Substitutions in a nanobody against a bacterial Mrr-like domain

The target is a bacterial restriction system protein containing an Mrr-like N-terminal domain.

Target sequence: MNSKPNRITESKIGIAALRIMASRPSGEATVHRIKKEMPNYVNLTSEDREQSETRPNEEMWEQQVRNLKSHAATEGNIFCEGFADTPRKGVYKITTAGRSHLRGMGY

Starting nanobody, numbered sequentially along the chain: QVQLVESGGGVVQAGGSLRLSCAASGSISSYLFVAWYRQAPGNVRRLVAAIIIRNGATNYEDSVRGRFTISRDNAENTVSLQMNSLKPEDTAIYYCNVYKYDFSSDSFSSSWGQGTQVTVSS

None of these binders has been made or tested, so every structure and binding effect described here is a prediction.

The first candidate makes two substitutions in CDR2, I to L at position 52 and T to Y at position 58. Predicted affinity is much lower. In the starting design, I52 lies against target S100 and R103, and the backbone of T58 hydrogen bonds to R103. The model cannot place the candidate reliably, so neither its contacts nor the responsible substitution can be identified. The starting design remains the running best.

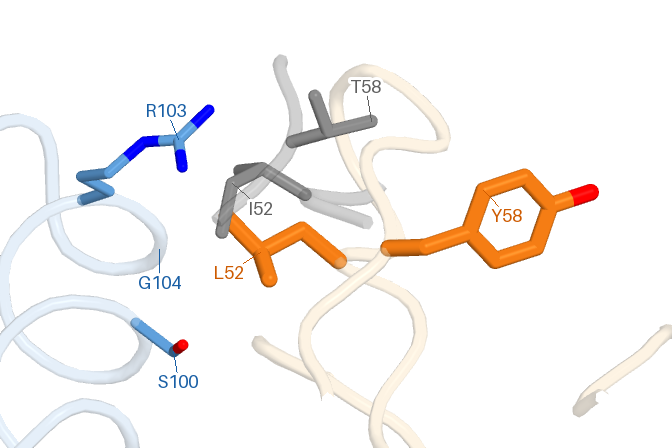
I to L at position 52 and T to Y at position 58, near target S100, R103 and G104, with old side chains gray, new ones orange and target residues blue. The close-ups each come from a single predicted structure, whose polar contacts are dashed; the text goes by what most predictions agree on, which may be fewer bonds.

Next comes Y to W at position 99, in CDR3. This is predicted to be strongly deleterious. Y99 hydrogen bonds to target E81 and touches F83, whereas the candidate has no dependable binding geometry. Tryptophan is larger and lacks the hydroxyl, and it may fit poorly among its present neighbors. It is not kept.

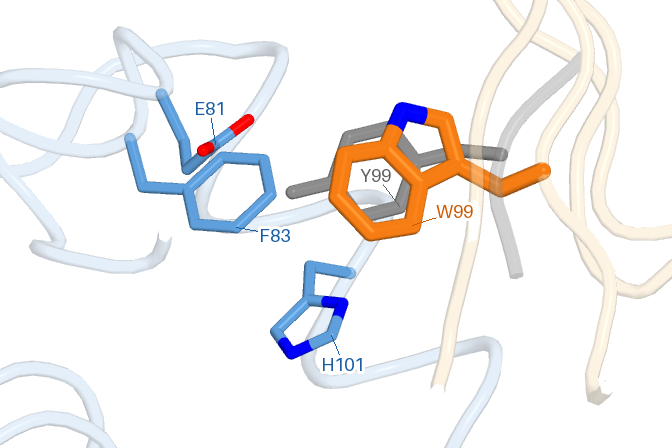
Y to W at position 99, overlaid on the earlier design's pose, with target E81, F83 and H101.

N to E at position 59, in CDR2, is paired with D to E at position 106, in CDR3. By the model, this candidate is far less likely to bind, and it is dropped. N59 hydrogen bonds to target S100 and R103, while D106 hydrogen bonds to target T9 and S11 and forms a salt bridge with K12. Longer side chains could disturb either network, but the candidate's placement is too uncertain to tell.

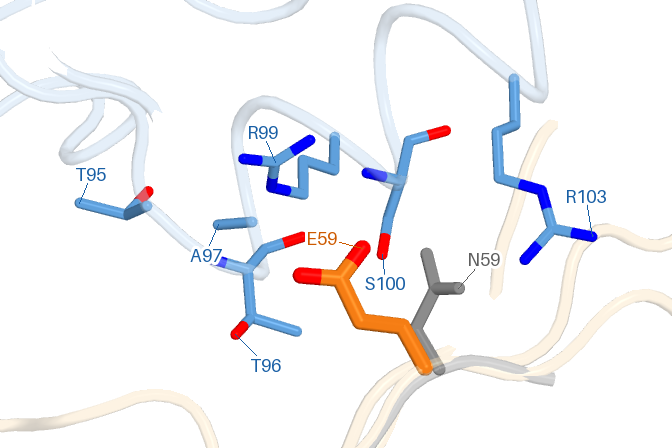
N to E at position 59, overlaid on the earlier design's pose, with target T95, T96, A97, R99, S100 and R103.

With N to H at position 59 alone, predicted affinity falls sharply, and the running best is unchanged. Again no reliable complex emerges. A plausible reading is that the small amide suits target S100 and R103 in a way that a bulkier ring cannot reproduce.

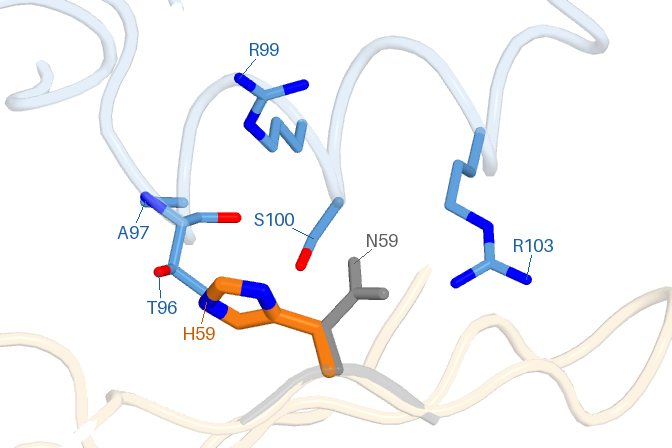
N to H at position 59, overlaid on the earlier design's pose, with target T96, A97, R99, S100 and R103.

Another candidate combines F to S at position 33, in CDR1, with D to V at position 106. It is predicted to bind much worse and is discarded. Serine removes the ring that covers target S100 and H101, and valine removes the charge that pairs with target K12. With no trustworthy structure, either loss could be responsible.

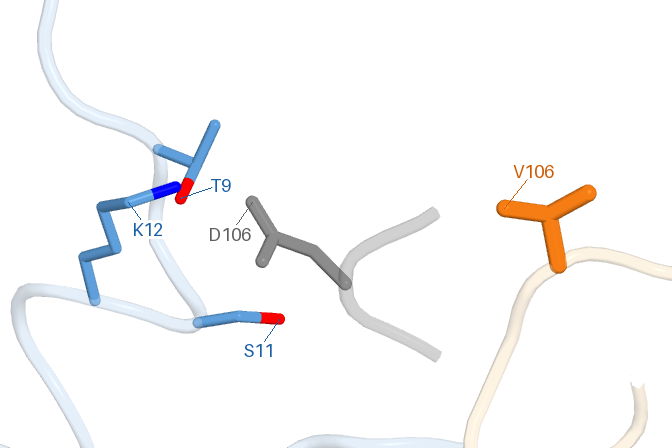
D to V at position 106, overlaid on the earlier design's pose, with target T9, S11 and K12.

I to T at position 53, in CDR2, comes with Y to N at position 99. Predicted affinity rises. Position 53 has no consistent target contact before or after. N99 gives up the tyrosine's contacts with target E81 and F83 and instead hydrogen bonds to H101. Elsewhere, binder F108 reaches target I15, and binder D106 loses its bond to T9. The new bond to H101 may help, although an indirect effect of T53 cannot be excluded. This candidate becomes the running best.

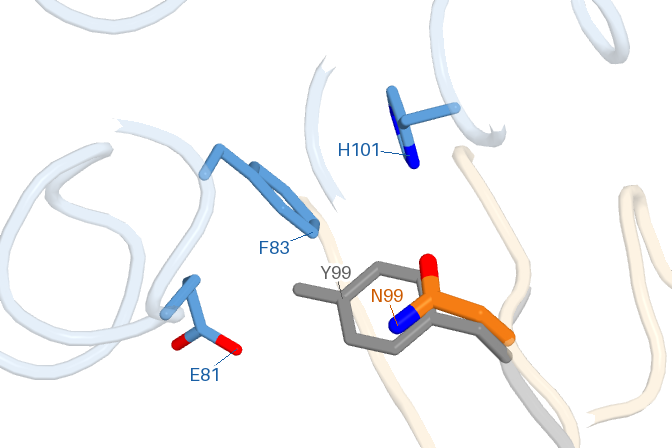
Y to N at position 99, with target E81, F83 and H101.

The next substitutions are L to T at position 32, in CDR1, and N to D at position 55, in CDR2. Together they are predicted to be beneficial, and both are carried forward. T32 touches target H101 and G104, as leucine did, with a smaller side chain. N55 had no lasting contact, but D55 forms a salt bridge with target R103, a natural partner for a carboxylate. Binder A57 also settles against R103, while N59 loses its hydrogen bond to it, and D106 regains its bond to target T9. The salt bridge is an appealing explanation, but this candidate does not separate the two substitutions.

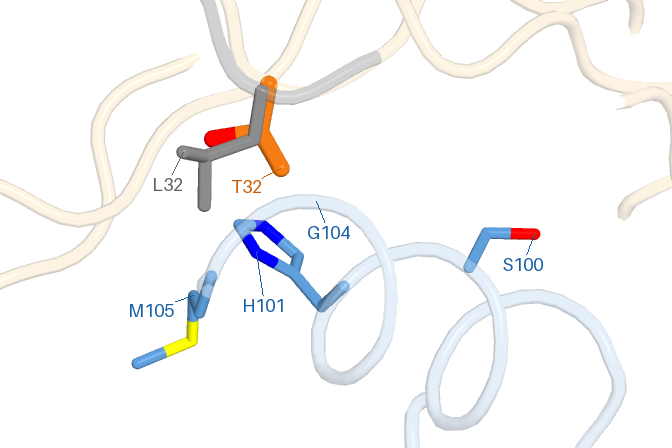
L to T at position 32, with target S100, H101, G104 and M105.

Within CDR3, K to T at position 100 accompanies F to W at position 108. Predicted affinity is lower. K100 only grazes target H101, and T100 makes no regular contact. W108 keeps the phenylalanine's contacts with target G76, F83 and H101 and adds M105. However, binder T32 no longer touches H101, and N99 loses its hydrogen bond there, which suggests that the added surface comes at the neighbors' expense. Neither substitution is kept.

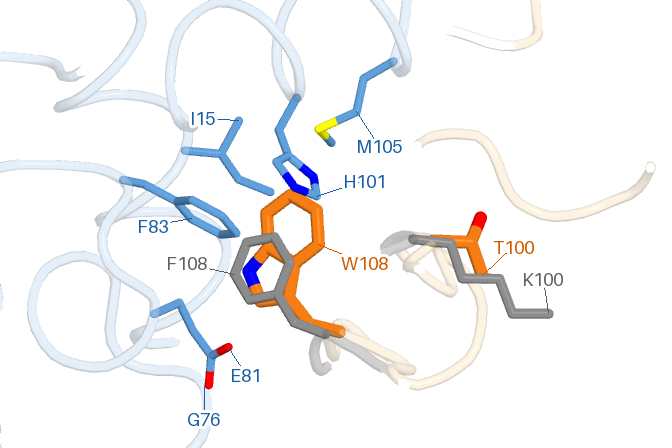
F to W at position 108 and K to T at position 100, with target I15, G76, E81, F83, H101 and M105.

A candidate with I to V at position 52 and Y to T at position 101, in CDR3, is predicted to bind worse and is set aside. V52 preserves the contacts with target S100 and R103. Y101 spans target S11, I15 and M105, whereas T101 keeps only M105 and adds a hydrogen bond to H101. Binder F33, R54 and D55 gain contacts, but the framework salt bridge from R46 to target D85 disappears. Losing that bridge and the aromatic cover over I15 may outweigh the gains.

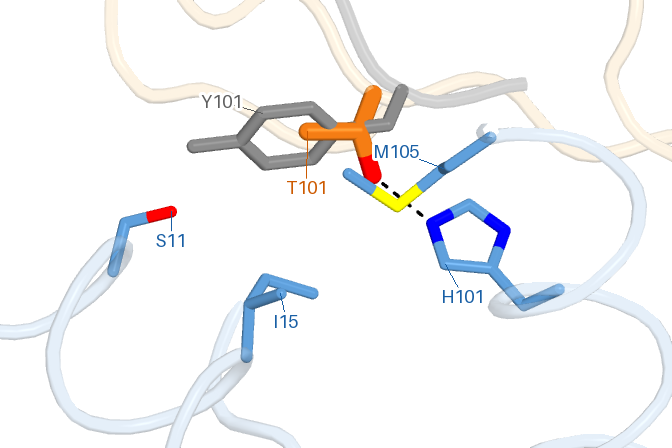
Y to T at position 101, with target S11, I15, H101 and M105.

For N to W at position 99, predicted affinity is higher, and the candidate becomes the running best. Like asparagine, tryptophan touches and hydrogen bonds to target H101, but its broad ring also reaches E81 and F83. Around it, binder F33 gains target F83, R54 gains G106, and D55 lies closer along R103. Binder T32, Y101 and F103 lose contact with target H101, S11 and M105, respectively. The same tryptophan was strongly deleterious in the starting design, so its predicted value depends on one or more of the intervening substitutions at positions 32, 53 and 55.

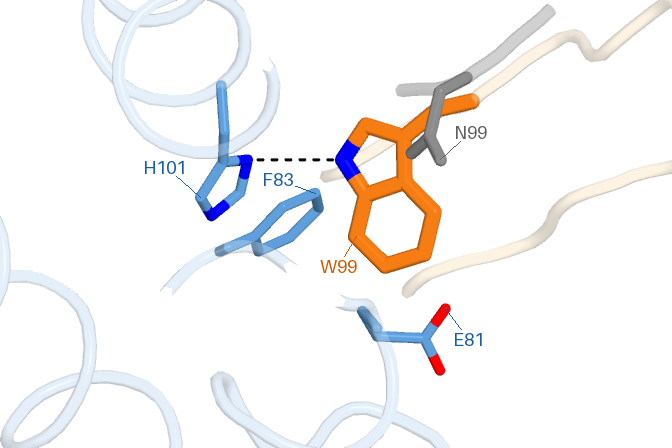
N to W at position 99, with target E81, F83 and H101.

D to G at position 55 makes binding far less likely, by the model. D55 both lies against target R103 and pairs with its charge, and the glycine candidate cannot be positioned with confidence. Glycine removes those interactions and may also loosen the loop. D55 stays.

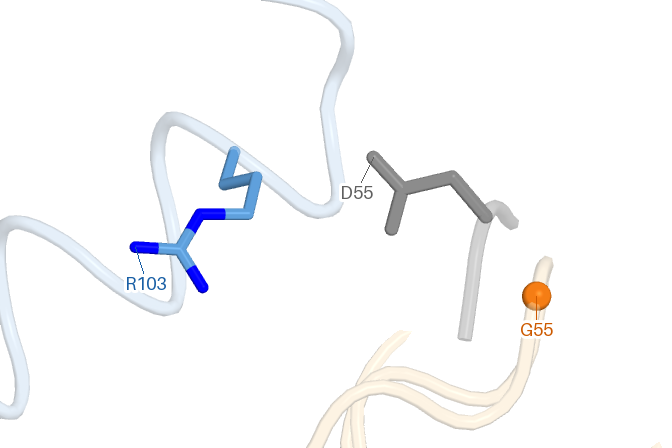
D to G at position 55, with target R103.

F to S at position 33 is now combined with I to V at position 52. Predicted affinity drops steeply, so neither is adopted. F33 touches target F83, S100 and H101, and serine holds none of these contacts. V52 still meets target S100 and R103, though binder D55 fits less closely against R103. The missing ring is the more visible loss, but the valine may contribute.

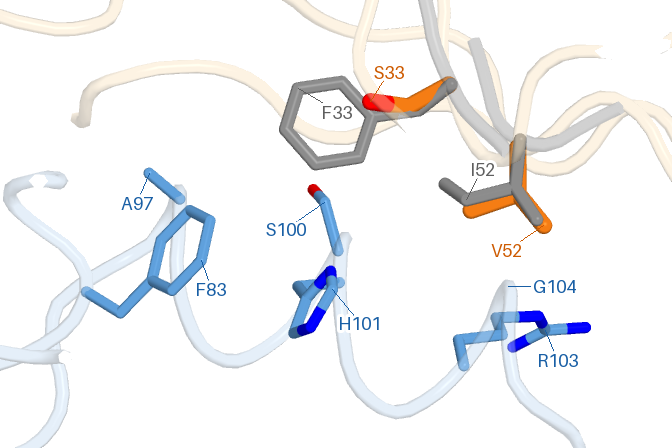
I to V at position 52 and F to S at position 33, with target F83, A97, S100, H101, R103 and G104.

The following candidate carries A to M at position 57, in CDR2, and F to G at position 103, in CDR3. The pair is predicted to be highly deleterious and is rejected. M57 touches target R103 just as alanine does, with no new partner. Binder F103 rests against target K12 and I15, and glycine leaves both contacts unmade. Lost nonpolar surface and a more flexible CDR3 are possible causes, although the methionine is not tested separately.

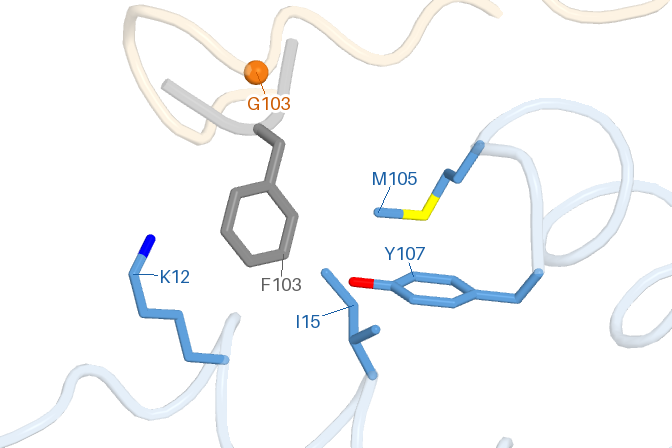
F to G at position 103, with target K12, I15, M105 and Y107.

With F to Y at position 33 and F to L at position 108, the nanobody is predicted to bind far worse. Y33 keeps target S100 and H101 but loses F83. Position 108 shifts from target E75 and G76 to G76, F83 and H101. Meanwhile binder W99 loses its hydrogen bond to H101, and Y101 loses contact with that histidine. These conservative substitutions seem to rearrange a closely shared patch, and both phenylalanines stay.

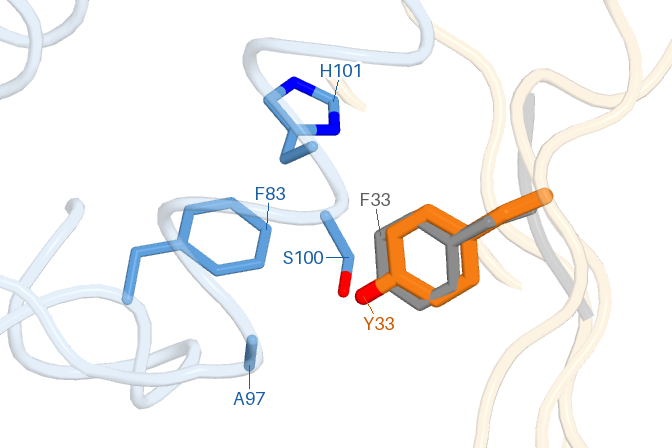
F to Y at position 33, with target F83, A97, S100 and H101.

F to Q at position 33, again with F to L at position 108, also gives a much lower predicted affinity. Q33 trades the ring's contacts for a hydrogen bond to target S100, and L108 touches only E81. Binder W99 loses target E81, and R54 loses G106. The polar bond apparently does not compensate, though the shared leucine prevents assigning either result to position 33 alone. The running best stands.

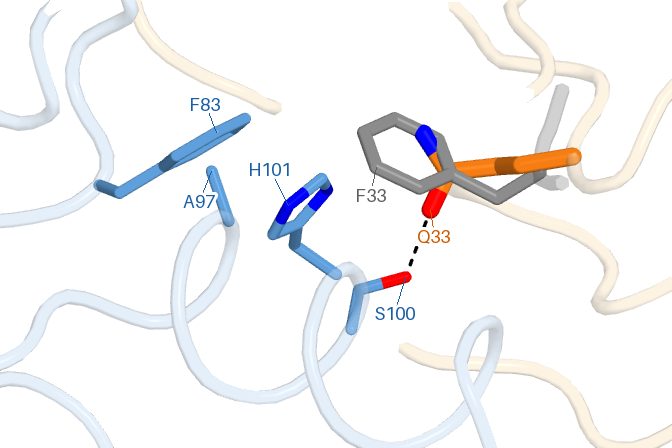
F to Q at position 33, with target F83, A97, S100 and H101.

Next, R to A at position 54, in CDR2, joins Y to I at position 101. The model makes this candidate much less likely to bind, and it is not retained. R54 reaches target G106, and Y101 lies across target I15, H101 and M105. Both replacements are smaller and might leave gaps, but the modelled complex is too uncertain to show them.

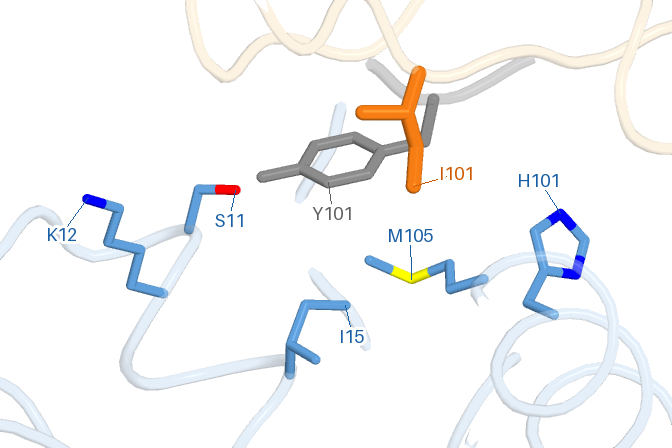
Y to I at position 101, with target S11, K12, I15, H101 and M105.

On its own, R to S at position 54 causes a large fall in predicted affinity. Serine does not reach target G106 and only brushes G104. Binder D55 and A57 also lose their close fit against target R103. This suggests that the long arginine helps seat the surrounding loop, beyond its own modest contact, and R54 is kept.

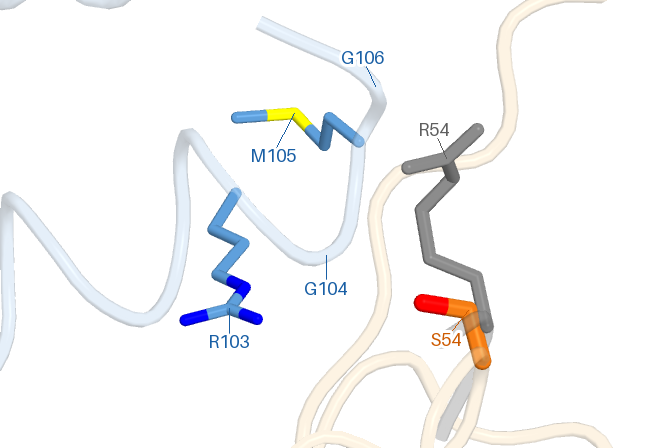
R to S at position 54, with target R103, G104, M105 and G106.

W to H at position 99 together with F to Q at position 108 is predicted to bind worse. H99 retains target F83 but loses E81 and H101, including the hydrogen bond. Q108 bonds to the backbone of target G76 and touches H101. Binder D106 regains a backbone bond to target S11 and its salt bridge with K12, while F103 shifts from target K12 and I15 to M105. The new polar contacts seem not to repay the lost aromatic surface, and the pair is dropped.

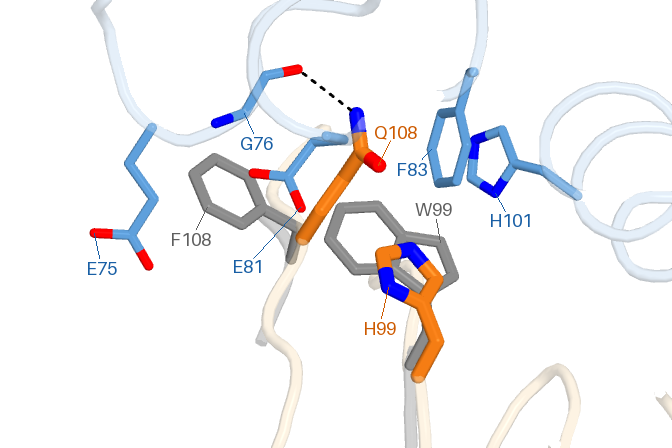
W to H at position 99 and F to Q at position 108, with target E75, G76, E81, F83 and H101.

T to L at position 32 restores the starting residue. This is predicted to be strongly deleterious, and T32 stays. Threonine touches only target G104, while leucine also reaches H101 and M105. Yet binder W99 loses its hydrogen bond to H101, F33 loses target F83, and D55 sits less closely against R103, even as D106 regains bonds to target S11 and K12. Leucine may crowd the arrangement that tryptophan needs around H101, which would also account for the poor prediction for W99 in the starting design, where L32 was present.

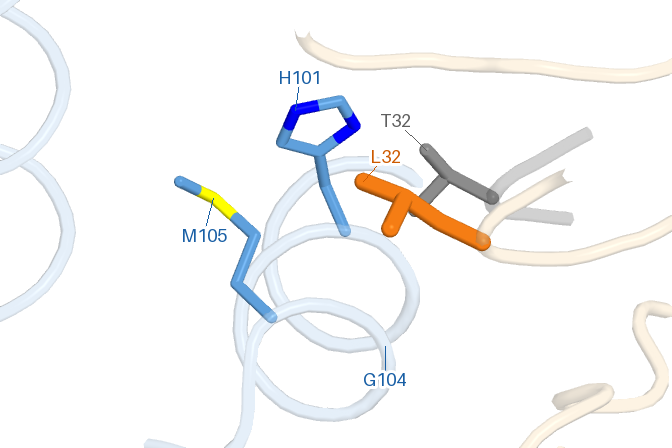
T to L at position 32, with target H101, G104 and M105.

The overall best carries L to T at position 32, I to T at position 53, N to D at position 55 and Y to W at position 99. Its predicted affinity is much higher than that of the starting design, and its interface is modelled with confidence.

Final sequence: QVQLVESGGGVVQAGGSLRLSCAASGSISSYTFVAWYRQAPGNVRRLVAAIITRDGATNYEDSVRGRFTISRDNAENTVSLQMNSLKPEDTAIYYCNVWKYDFSSDSFSSSWGQGTQVTVSS

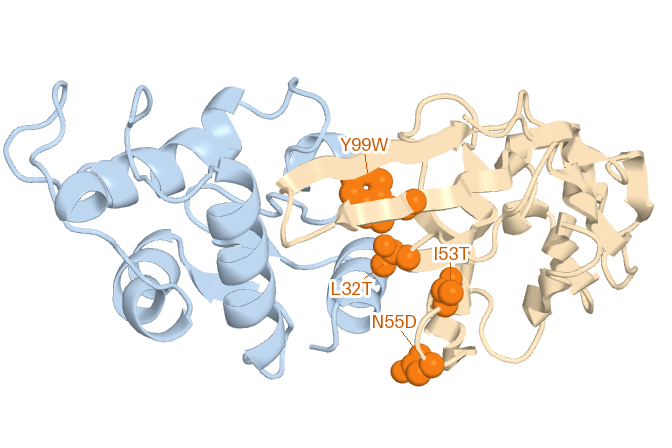
The whole final complex, with the target pale blue, the binder pale orange and side chains that differ from the start as orange spheres.

The predictions favor a binder that covers the target helix bearing S100, H101 and R103, along with the nearby surface. Around target F83 and H101, they favor F33 and a tryptophan at position 99 that hydrogen bonds to the histidine, with a small threonine at position 32. Aromatic Y101, F103 and F108 extend the interface over target I15, M105, K12, E75 and G76, although their support comes from paired substitutions.

At target R103, the predictions favor an acidic side chain at position 55 beside the long R54, with I52 and A57 close by and the small amide of N59 bonding to S100. Binder D106 bonds to target T9. In the framework, R46 pairs with target D85, L47 meets T96 and A97, and E61 bonds to T96, though none of these is varied.

The predictions argue against leucine at position 32 alongside W99, histidine at position 59, shortening R54, removing the side chain of D55, and trading the aromatic rings at positions 33, 101, 103 and 108 for smaller side chains. Extra contacts at one position are not predicted to help when they cost its neighbors their hold on target H101.